User: The target is a peptidyl-prolyl cis-trans isomerase from Bacteroidota.

Target sequence: MKRIIFFLFCISFISCKKDLRLFDQDPKTFLIQYGTENPETKVKVHTVGGDFVIKLHTETPLHRANFIRNVKAGYYVSRMFYRNIYRMGIQGGGEYMDQLDFLVPPEYRPEFTHKRGAVAMARYDEGNPDRASSPTEFYIITNEAEARQLNGLYVVFGEVIEGMEVVDAIQAGKEYNERPAIPVFFRIDVVEE

Starting minibinder sequence: MPNINVTEFTTEEELDELAEEIVDEFKTKEEVIAFIEEQVEKLGESAKPQLYRLLFLIVELLR

Predicted structure:
């Protein structure tokens, strides 16, 4: 007890890993209000290999709000990029997303394509006729040519605006069956502005 | 260099505590990387995720 409380303060990430479940709340209604109260559009991703900055699109307000909420709740304090998608990008966030009780409603925008640096939300196909997004699993595109087929099928909700070379280095890492041989952990913070 | 006992069963809380206990043994990120890679060799592949999480935690404390 004492060591746990003291340790959380010393790390200064006072990670109040809050319960992200919505229970009976409607995801769209909740996320619209959350995004109004939490207007941030930039986050910084920290890795051992360096940092990069993502700008979140205000034109995808549900996905922006959801991502900011995950960051502020401490969900992305020590997560992995657990998948290198061959010649396309990297995927990370929460594995086992079925521990949350909602999906993010789709909000496709034709102007946001899977170009290099695009940040998009993963989703399951099975049992998901609306093609709603994972609340926690995201990916980042390094090679547009390989990713064009995803346009209109997955929601692009942000872009890397600084440090794209860090993303490239993560994807270039040795992998086995799309799983990185060296686990890459990250933390995400809101950029104050 | 510190002696550590990290396994696939070491919890996130235990790794947080360990990182704080040993961070002062290191001056640079490169020293932490070298130490963790040595520990992976000693402790084996099953501890690898916990050891790379420890690497990350120590580097964050050095920031």
């Amino acid at each position: 007890m004492k060591r746990i409380i003291f340790f959380l303060f010393c790390i200064s990430f006072i990670s109040c890993k809050k319960d992200l479940r919505l229970f009976d709340q409607d995801p769209k209604t909740f996320l619209i209000q959350y995004g109004t109260e939490n207007p941030e559009t930039k986050v910084k991703v920290h890795t051992v290999g360096g940092d990069f900055v993502i700008k979140l699109h205000t034109e995808t307000p549900l996905h922006r709000a959801n991502f900011i909420r995950n960051v502020k709740a401490g969900y992305y304090v020590s997560r992995m990029f657990y998948r290198n998608i061959y010649r396309m990008g990297i995927q990370g966030g929460g594995e086992y997303m079925d521990q949350l009780d909602f999906l993010v409603p789709p909000e496709y925008r034709p102007e946001f394509t899977h170009k290099r640096g695009a940040v998009a939300m993963a989703r399951y196909d099975e049992g998901n006729p609306d093609r709603a997004s994972s609340p926690t699993e995201f990916y980042i595109i390094t090679n547009e040519a390989e990713a064009r087929q995803l346009n209109g099928l997955y929601v692009v909700f942000g872009e890397v605006i600084e440090g794209m070379e860090v993303v490239d280095a993560i994807q270039a890492g040795k992998e086995y069956n799309e799983r990185p041989a060296i686990p890459v952990f990250f933390r995400i913070d809101v950029v104050e502005e | 260099m510190p002696n550590i006992n990290v396994t696939e069963f070491t919890t996130e809380e235990e790794l947080d505590e360990l990182a704080e206990e040993i961070v002062d043994e290191f001056k640079t990120k490169e020293e932490v990387i070298a130490f963790i890679e040595e520990q992976v060799e000693k402790l084996g592949e099953s501890a690898k995720p916990q050891l790379y999480r420890l690497l990350f935690l120590i580097v964050e404390l050095l920031r």

All structures and effects on binding here are computed, not measured.

What happens when the binder takes Y52F and E60W together?

Model: Predicted binding is far weaker, so the starting design remains the incumbent. In the binder's third helix, Tyr52 rests against the target's Ile182 and Pro183, and Glu60 forms a salt bridge with the target's Arg187. The candidate loses a hydroxyl, trades a charge for a bulky ring, and has no reliable modelled position on the target. Either mutation could be responsible.

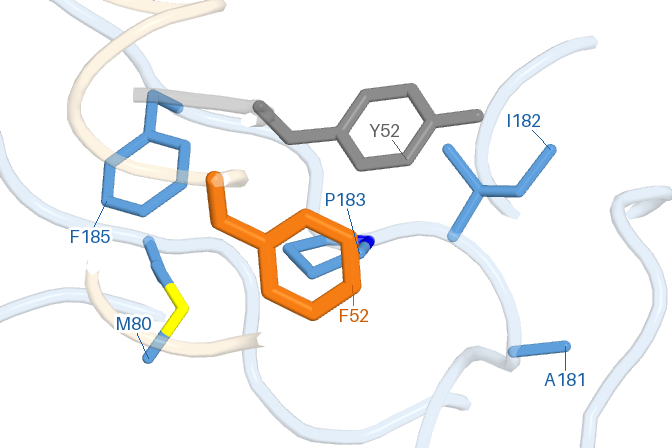
Y52F is overlaid on the earlier pose, with the old side chain gray, the new one orange, and target residues including Ile182 and Pro183 blue. The close-ups each come from a single predicted structure, whose polar contacts are dashed; a bond that most other predictions lack is treated as absent in the text.

User: What about D16E with P49I?

Model: This pair is predicted to strengthen binding, and both mutations carry forward. Asp16, in the binder's first helix, has no consistent partner, whereas the longer Glu16 reaches the target's Phe13 and Ile14. Binder position 49 only grazes the target's Pro183 and Phe185 before and after, though isoleucine may suit the third helix better than proline. Their contributions cannot be separated.

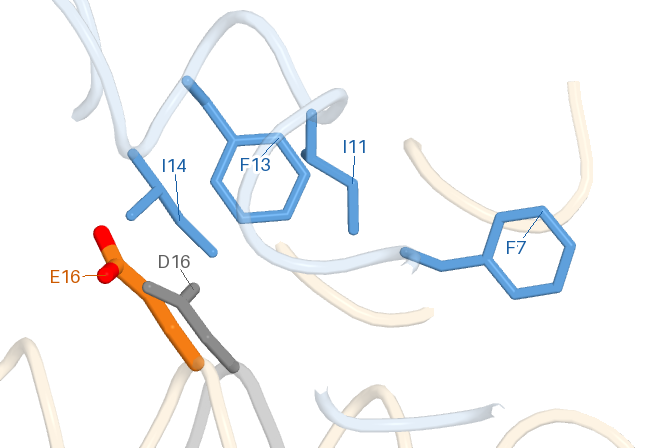
D16E is shown with target residues Phe7, Ile11, Phe13 and Ile14.

User: How does K48Q fare?

Model: The candidate is expected to be a weaker binder, so Lys48 stays. From the binder's third helix, this lysine hydrogen bonds to the backbone of the target's Ala181. Glutamine merely brushes that residue and its neighbor Ile182, probably because it is too short to make the same bond.

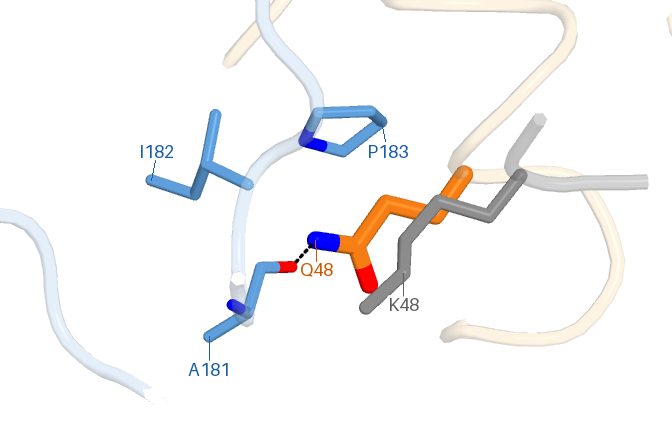
K48Q is shown beside target residues Ala181, Ile182 and Pro183.

User: And R53Q?

Model: Predicted binding is stronger, making this the incumbent. Arg53, in the binder's third helix, hydrogen bonds to both the backbone and side chain of the target's Ser78 and lies against its Phe185. Gln53 gives up the backbone bond but keeps the rest, and the binder's Ile49 now settles onto Phe185 too. The smaller, neutral amide may let the helix fit more snugly.

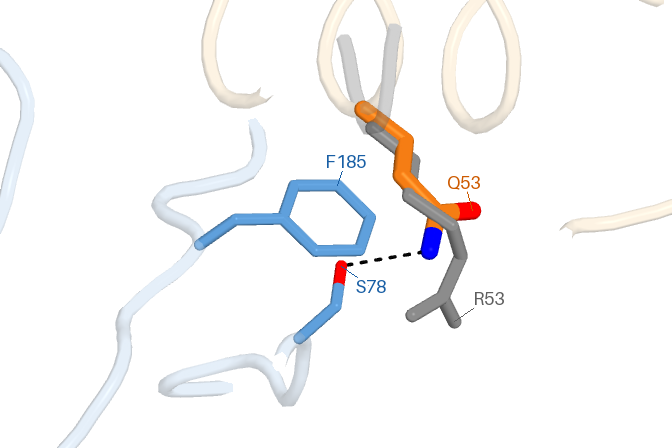
R53Q appears with target residues Ser78 and Phe185.

User: What does E60M do?

Model: It is predicted to weaken binding greatly, and the incumbent stands. Methionine cannot replace the salt bridge between the binder's Glu60 and the target's Arg187, and no dependable bound arrangement emerges. In this design, the charge pair appears to be an important anchor.

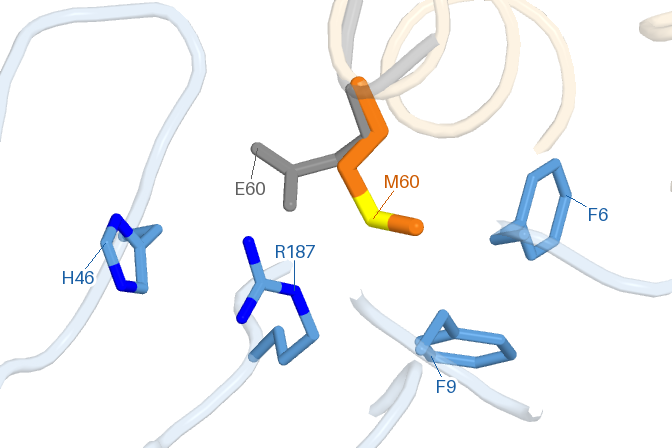
E60M is overlaid on the earlier pose, near target residues including His46 and Arg187.

User: What if E12F accompanies E60M?

Model: This candidate is also expected to be a much weaker binder, and neither mutation is kept. Glu12, in the incumbent's first helix, forms a salt bridge with the target's Lys17, so the pair removes that bridge along with the one to the target's Arg187. The binder's placement becomes uncertain. Since E60M alone does similar damage, this says little about phenylalanine.

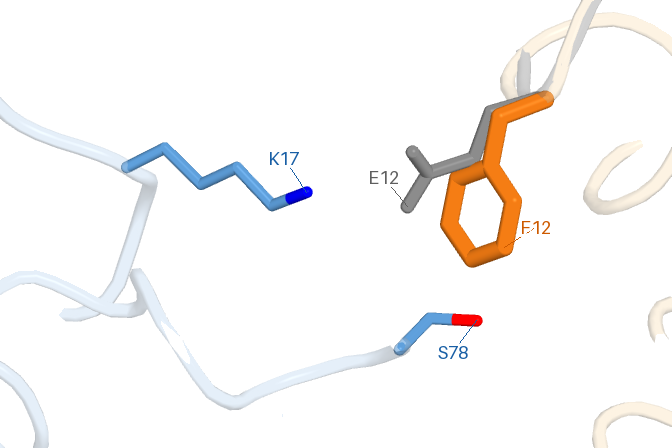
E12F is overlaid on the earlier pose, beside target residues Lys17 and Ser78.

User: How about L51V with Q53R?

Model: Together they are predicted to be deleterious, so the incumbent is unchanged. Position 51, in the binder's third helix, has no lasting target contact as leucine or valine. The binder's restored Arg53 regains its bond to the backbone of the target's Ser78, yet an extra hydrogen bond need not mean a better fit. The result agrees with the earlier preference for glutamine, although valine's poor helix-forming tendency could contribute.

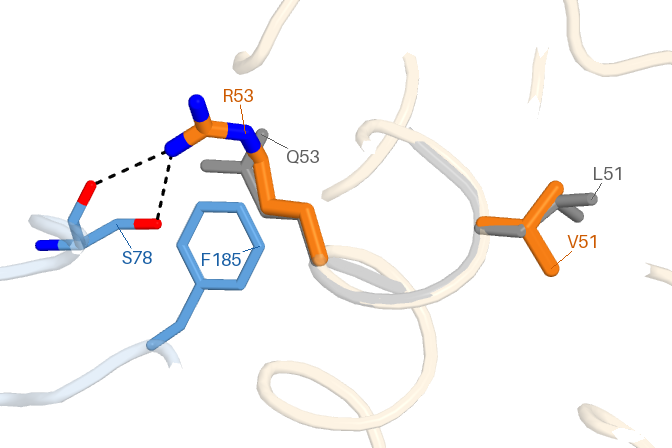
Q53R and L51V are shown with target residues Ser78 and Phe185.

User: What comes of K29M?

Model: Predicted binding is weaker, and Lys29 is retained. This residue in the binder's second helix hydrogen bonds to the backbone of the target's Val48. Methionine leans on that valine but cannot donate the bond, and the binder's Ile33 loses its own contact there. Nonpolar contact seems a poor substitute for the polar link.

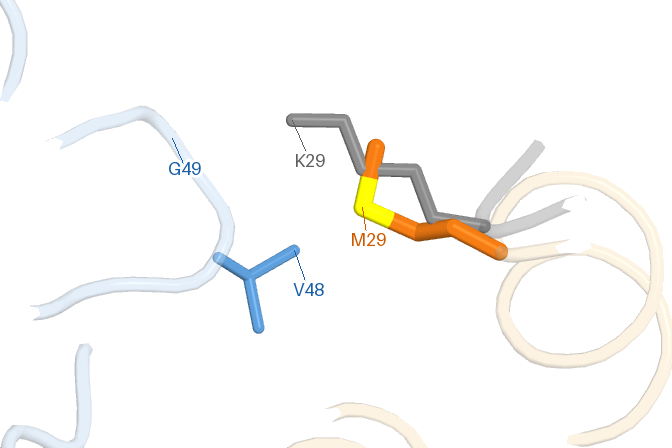
K29M appears beside target residues Val48 and Gly49.

User: And E12S together with Q53F?

Model: The pair is predicted to weaken binding and is set aside. The binder's Ser12 loses the salt bridge to the target's Lys17. Its Phe53 still touches the target's Ser78 and Phe185, but without a hydrogen bond. Elsewhere, the binder's Ile49 leaves Phe185 while its Leu55 meets the target's Val48. The large ring may shift the helix, but neither mutation is isolated here.

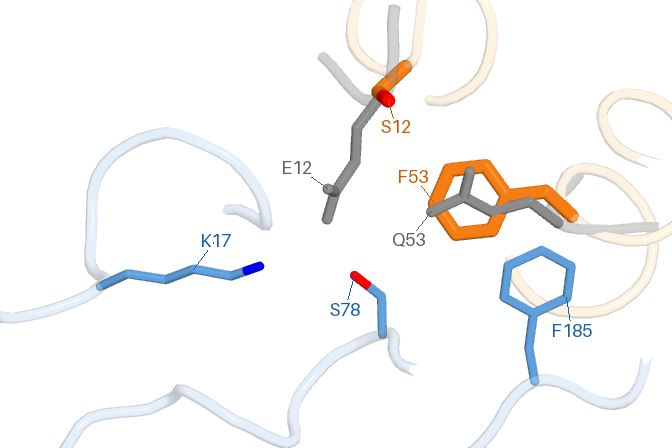
Q53F and E12S are shown with target residues Lys17, Ser78 and Phe185.

User: What about E12D and E17D?

Model: They are predicted to be about neutral, and the incumbent keeps both glutamates. In the binder's first helix, the shorter Asp12 no longer pairs with the target's Lys17, while binder position 17 has no regular partner in either form. The salt bridge from Glu12 therefore looks dispensable.

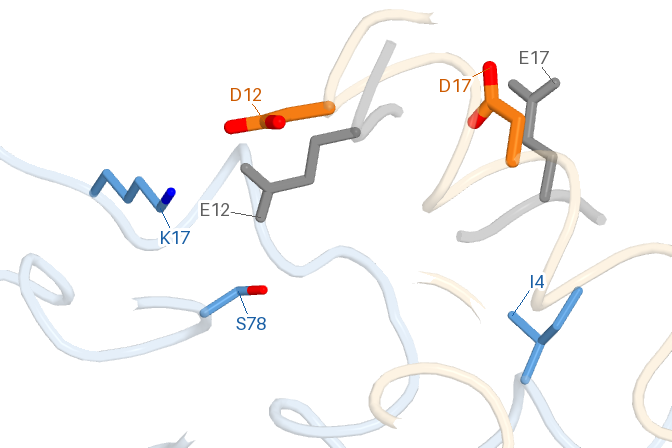
E12D and E17D appear with target residues Ile4, Lys17 and Ser78.

User: How does E12H with F56M compare?

Model: Predicted binding is much weaker, so both are dropped. Phe56, in the binder's third helix, sits at the center of the interface against the target's Val48, Ser78, Phe185, Phe186 and Arg187. The candidate cannot be placed reliably. Because the bridge from the binder's Glu12 seems expendable, exchanging a flat ring for a flexible chain is the likelier cause, though histidine may share the blame.

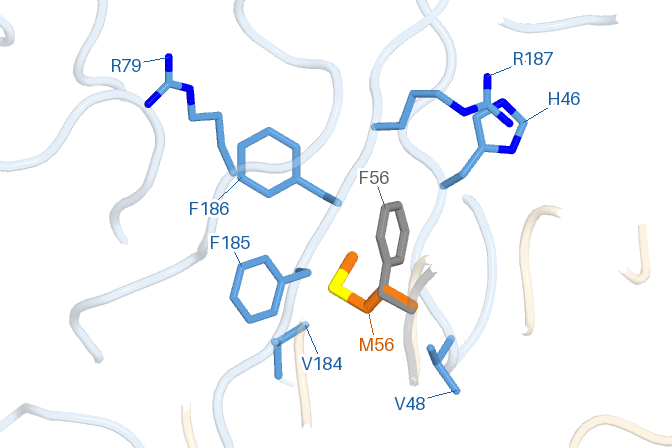
F56M is overlaid on the earlier pose, among target residues including Val48, Phe185, Phe186 and Arg187.

User: What about F56W on its own?

Model: It is predicted to be strongly deleterious, and the binder keeps Phe56. Tryptophan still meets the target's Phe185, Phe186 and Arg187, but exchanges Val48 and Ser78 for His46 and Thr47. The binder's Leu55 picks up the target's Val48, while its Ile49 and Arg63 lose contact with the target's Phe185 and His46, respectively. The larger ring apparently cannot fit without disturbing its neighbors.

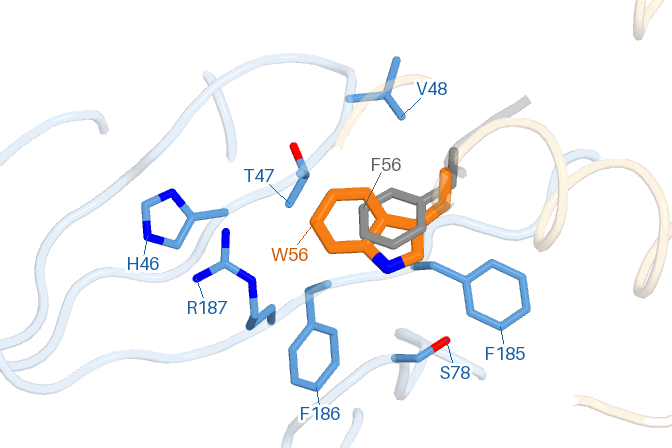
F56W is shown among target residues including His46, Thr47, Val48 and Phe185.

User: What happens with A47P and E60M?

Model: This candidate is expected to be a stronger binder and becomes the incumbent. The binder's Met60 lies against the target's His46 in place of the old salt bridge to Arg187. The binder's Arg63 also no longer sits near that arginine, which may ease repulsion, although its Ile33 and Lys48 lose contact with the target's Val48 and Pro183, respectively.

E60M alone is predicted to be very harmful in the same background, so A47P makes the difference. Yet position 47, in a binder loop, has no stable target contact before or after, so the contacts do not explain the rescue. Proline may stiffen the approach to the third helix, but its effect without Met60 is unknown.

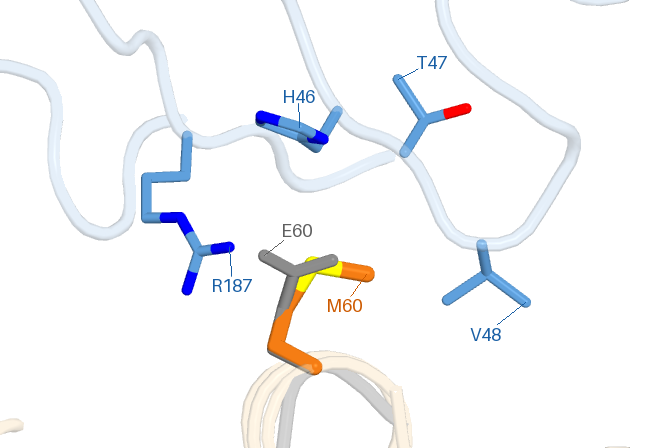
E60M is shown with the old binder overlaid on the new pose, near target residues His46, Thr47, Val48 and Arg187.

User: What does F56V do to this incumbent?

Model: It is predicted to weaken binding sharply and is not adopted. The binder's Phe56 still spans the target patch formed by Val48, Ser78 and Phe185 through Arg187, and with valine there is no convincing bound arrangement. Valine is probably too small to cover that surface. Alongside the methionine and tryptophan candidates, this suggests a need for phenylalanine's particular size and shape.

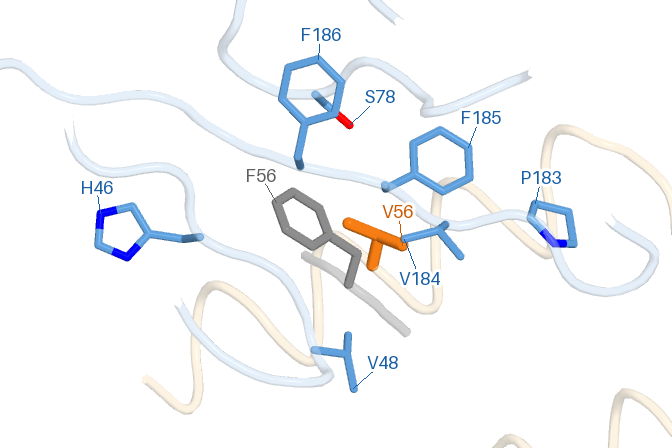
F56V is overlaid on the earlier pose, among target residues including Val48, Ser78, Phe185 and Phe186.

User: And E12M with Y52K?

Model: The candidate is expected to be a far weaker binder, so the incumbent holds. The binder's Glu12 now only skims the target's Lys17 and Ser78, whereas its Tyr52 lies on the target's Ile182 and Pro183. Putting charged lysine against that nonpolar patch is the more plausible problem, but the mutations come together and the modelled complex is too uncertain to confirm it.

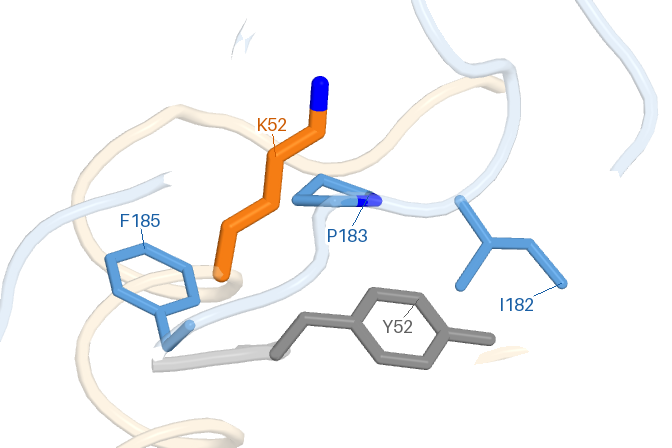
Y52K is overlaid on the earlier pose, beside target residues Ile182, Pro183 and Phe185.

User: How do Q53V and R63M fare?

Model: They are predicted to be highly deleterious, and neither is kept. Valine cannot make the hydrogen bond from the binder's Gln53 to the target's Ser78. Methionine cannot make the salt bridge from Arg63, at the binder's tail, to the target's Asp51. No trustworthy placement remains, and either loss could matter.

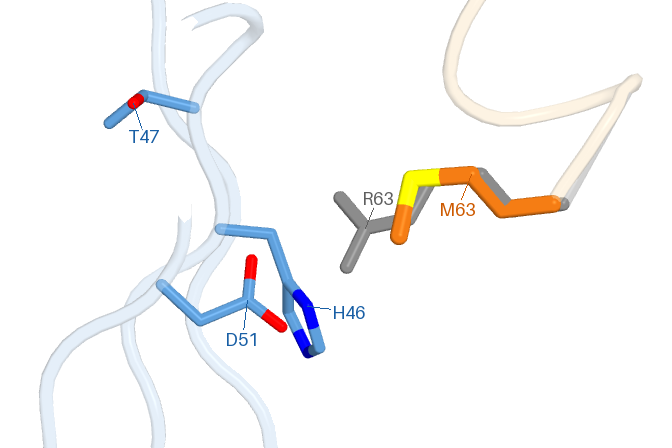
R63M is overlaid on the earlier pose, near target residues His46, Thr47 and Asp51.

User: What about E17D with I49A?

Model: Predicted binding is far weaker, leaving the incumbent in place. The binder's Glu17 now rests on the target's Ile14, and its Ile49 on the target's Phe185. With both shortened, the binder's position is unresolved. Losing isoleucine's nonpolar bulk is a reasonable explanation, but E17D is not cleared: its earlier neutral showing comes from a design in which that residue lacks a partner.

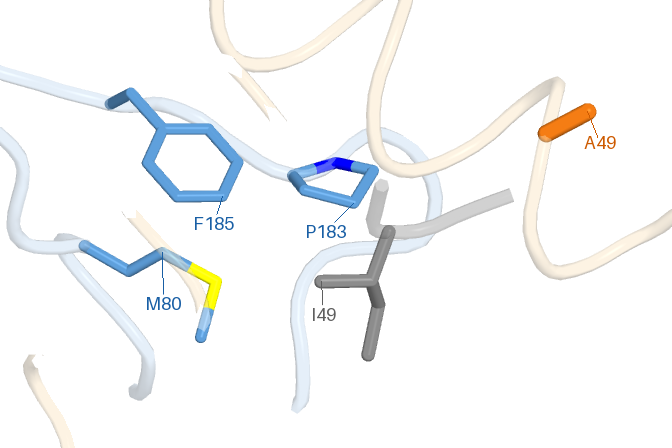
I49A is overlaid on the earlier pose, beside target residues Met80, Pro183 and Phe185.

User: Which design is best overall, and what does this target want from a binder?

Model: The best carries D16E, A47P, P49I, R53Q and E60M, and is expected to be a much stronger binder than the starting design, with a confidently modelled interface.

Final sequence: MPNINVTEFTTEEELEELAEEIVDEFKTKEEVIAFIEEQVEKLGESPKIQLYQLLFLIVMLLR

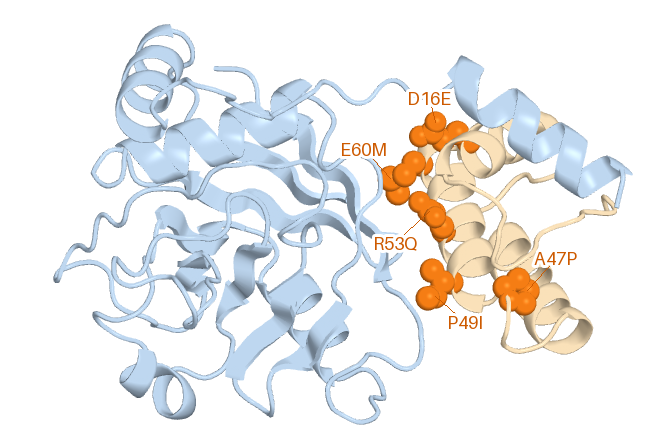
The whole final complex shows the target in pale blue and the binder in pale orange, with side chains that differ from the start as orange spheres.

The predictions favor a third helix that lays well-fitted nonpolar side chains across the target. The binder's Phe56 is central, flanked by Ile49 on the target's Phe185, Tyr52 on its Ile182 and Pro183, and Val59 on its Val48. The case for Phe56 is firmest, since Ile49 and Tyr52 change only in paired mutations and Val59 is never varied.

Around that core, they favor specific polar links: long donors at binder Lys29 and Lys48 for the target backbone at Val48 and Ala181, a neutral amide at binder Gln53 for the target's Ser78, and probably a positive charge at binder Arg63 for the target's Asp51. Binder position 60 depends on context, with glutamate favored alongside Ala47 and methionine succeeding only with Pro47.

The binder's first helix looks less settled. Its Glu12 salt bridge seems optional, and in the final model Glu13 and Glu17, rather than Glu16, touch the target's Ile14.

The predictions argue against making binder position 56 larger or smaller, replacing either backbone-bonding lysine, or removing Glu60's charge in isolation. More tentatively, they disfavor a charge at position 52, a small residue at 49, and nonpolar residues at 53 or 63.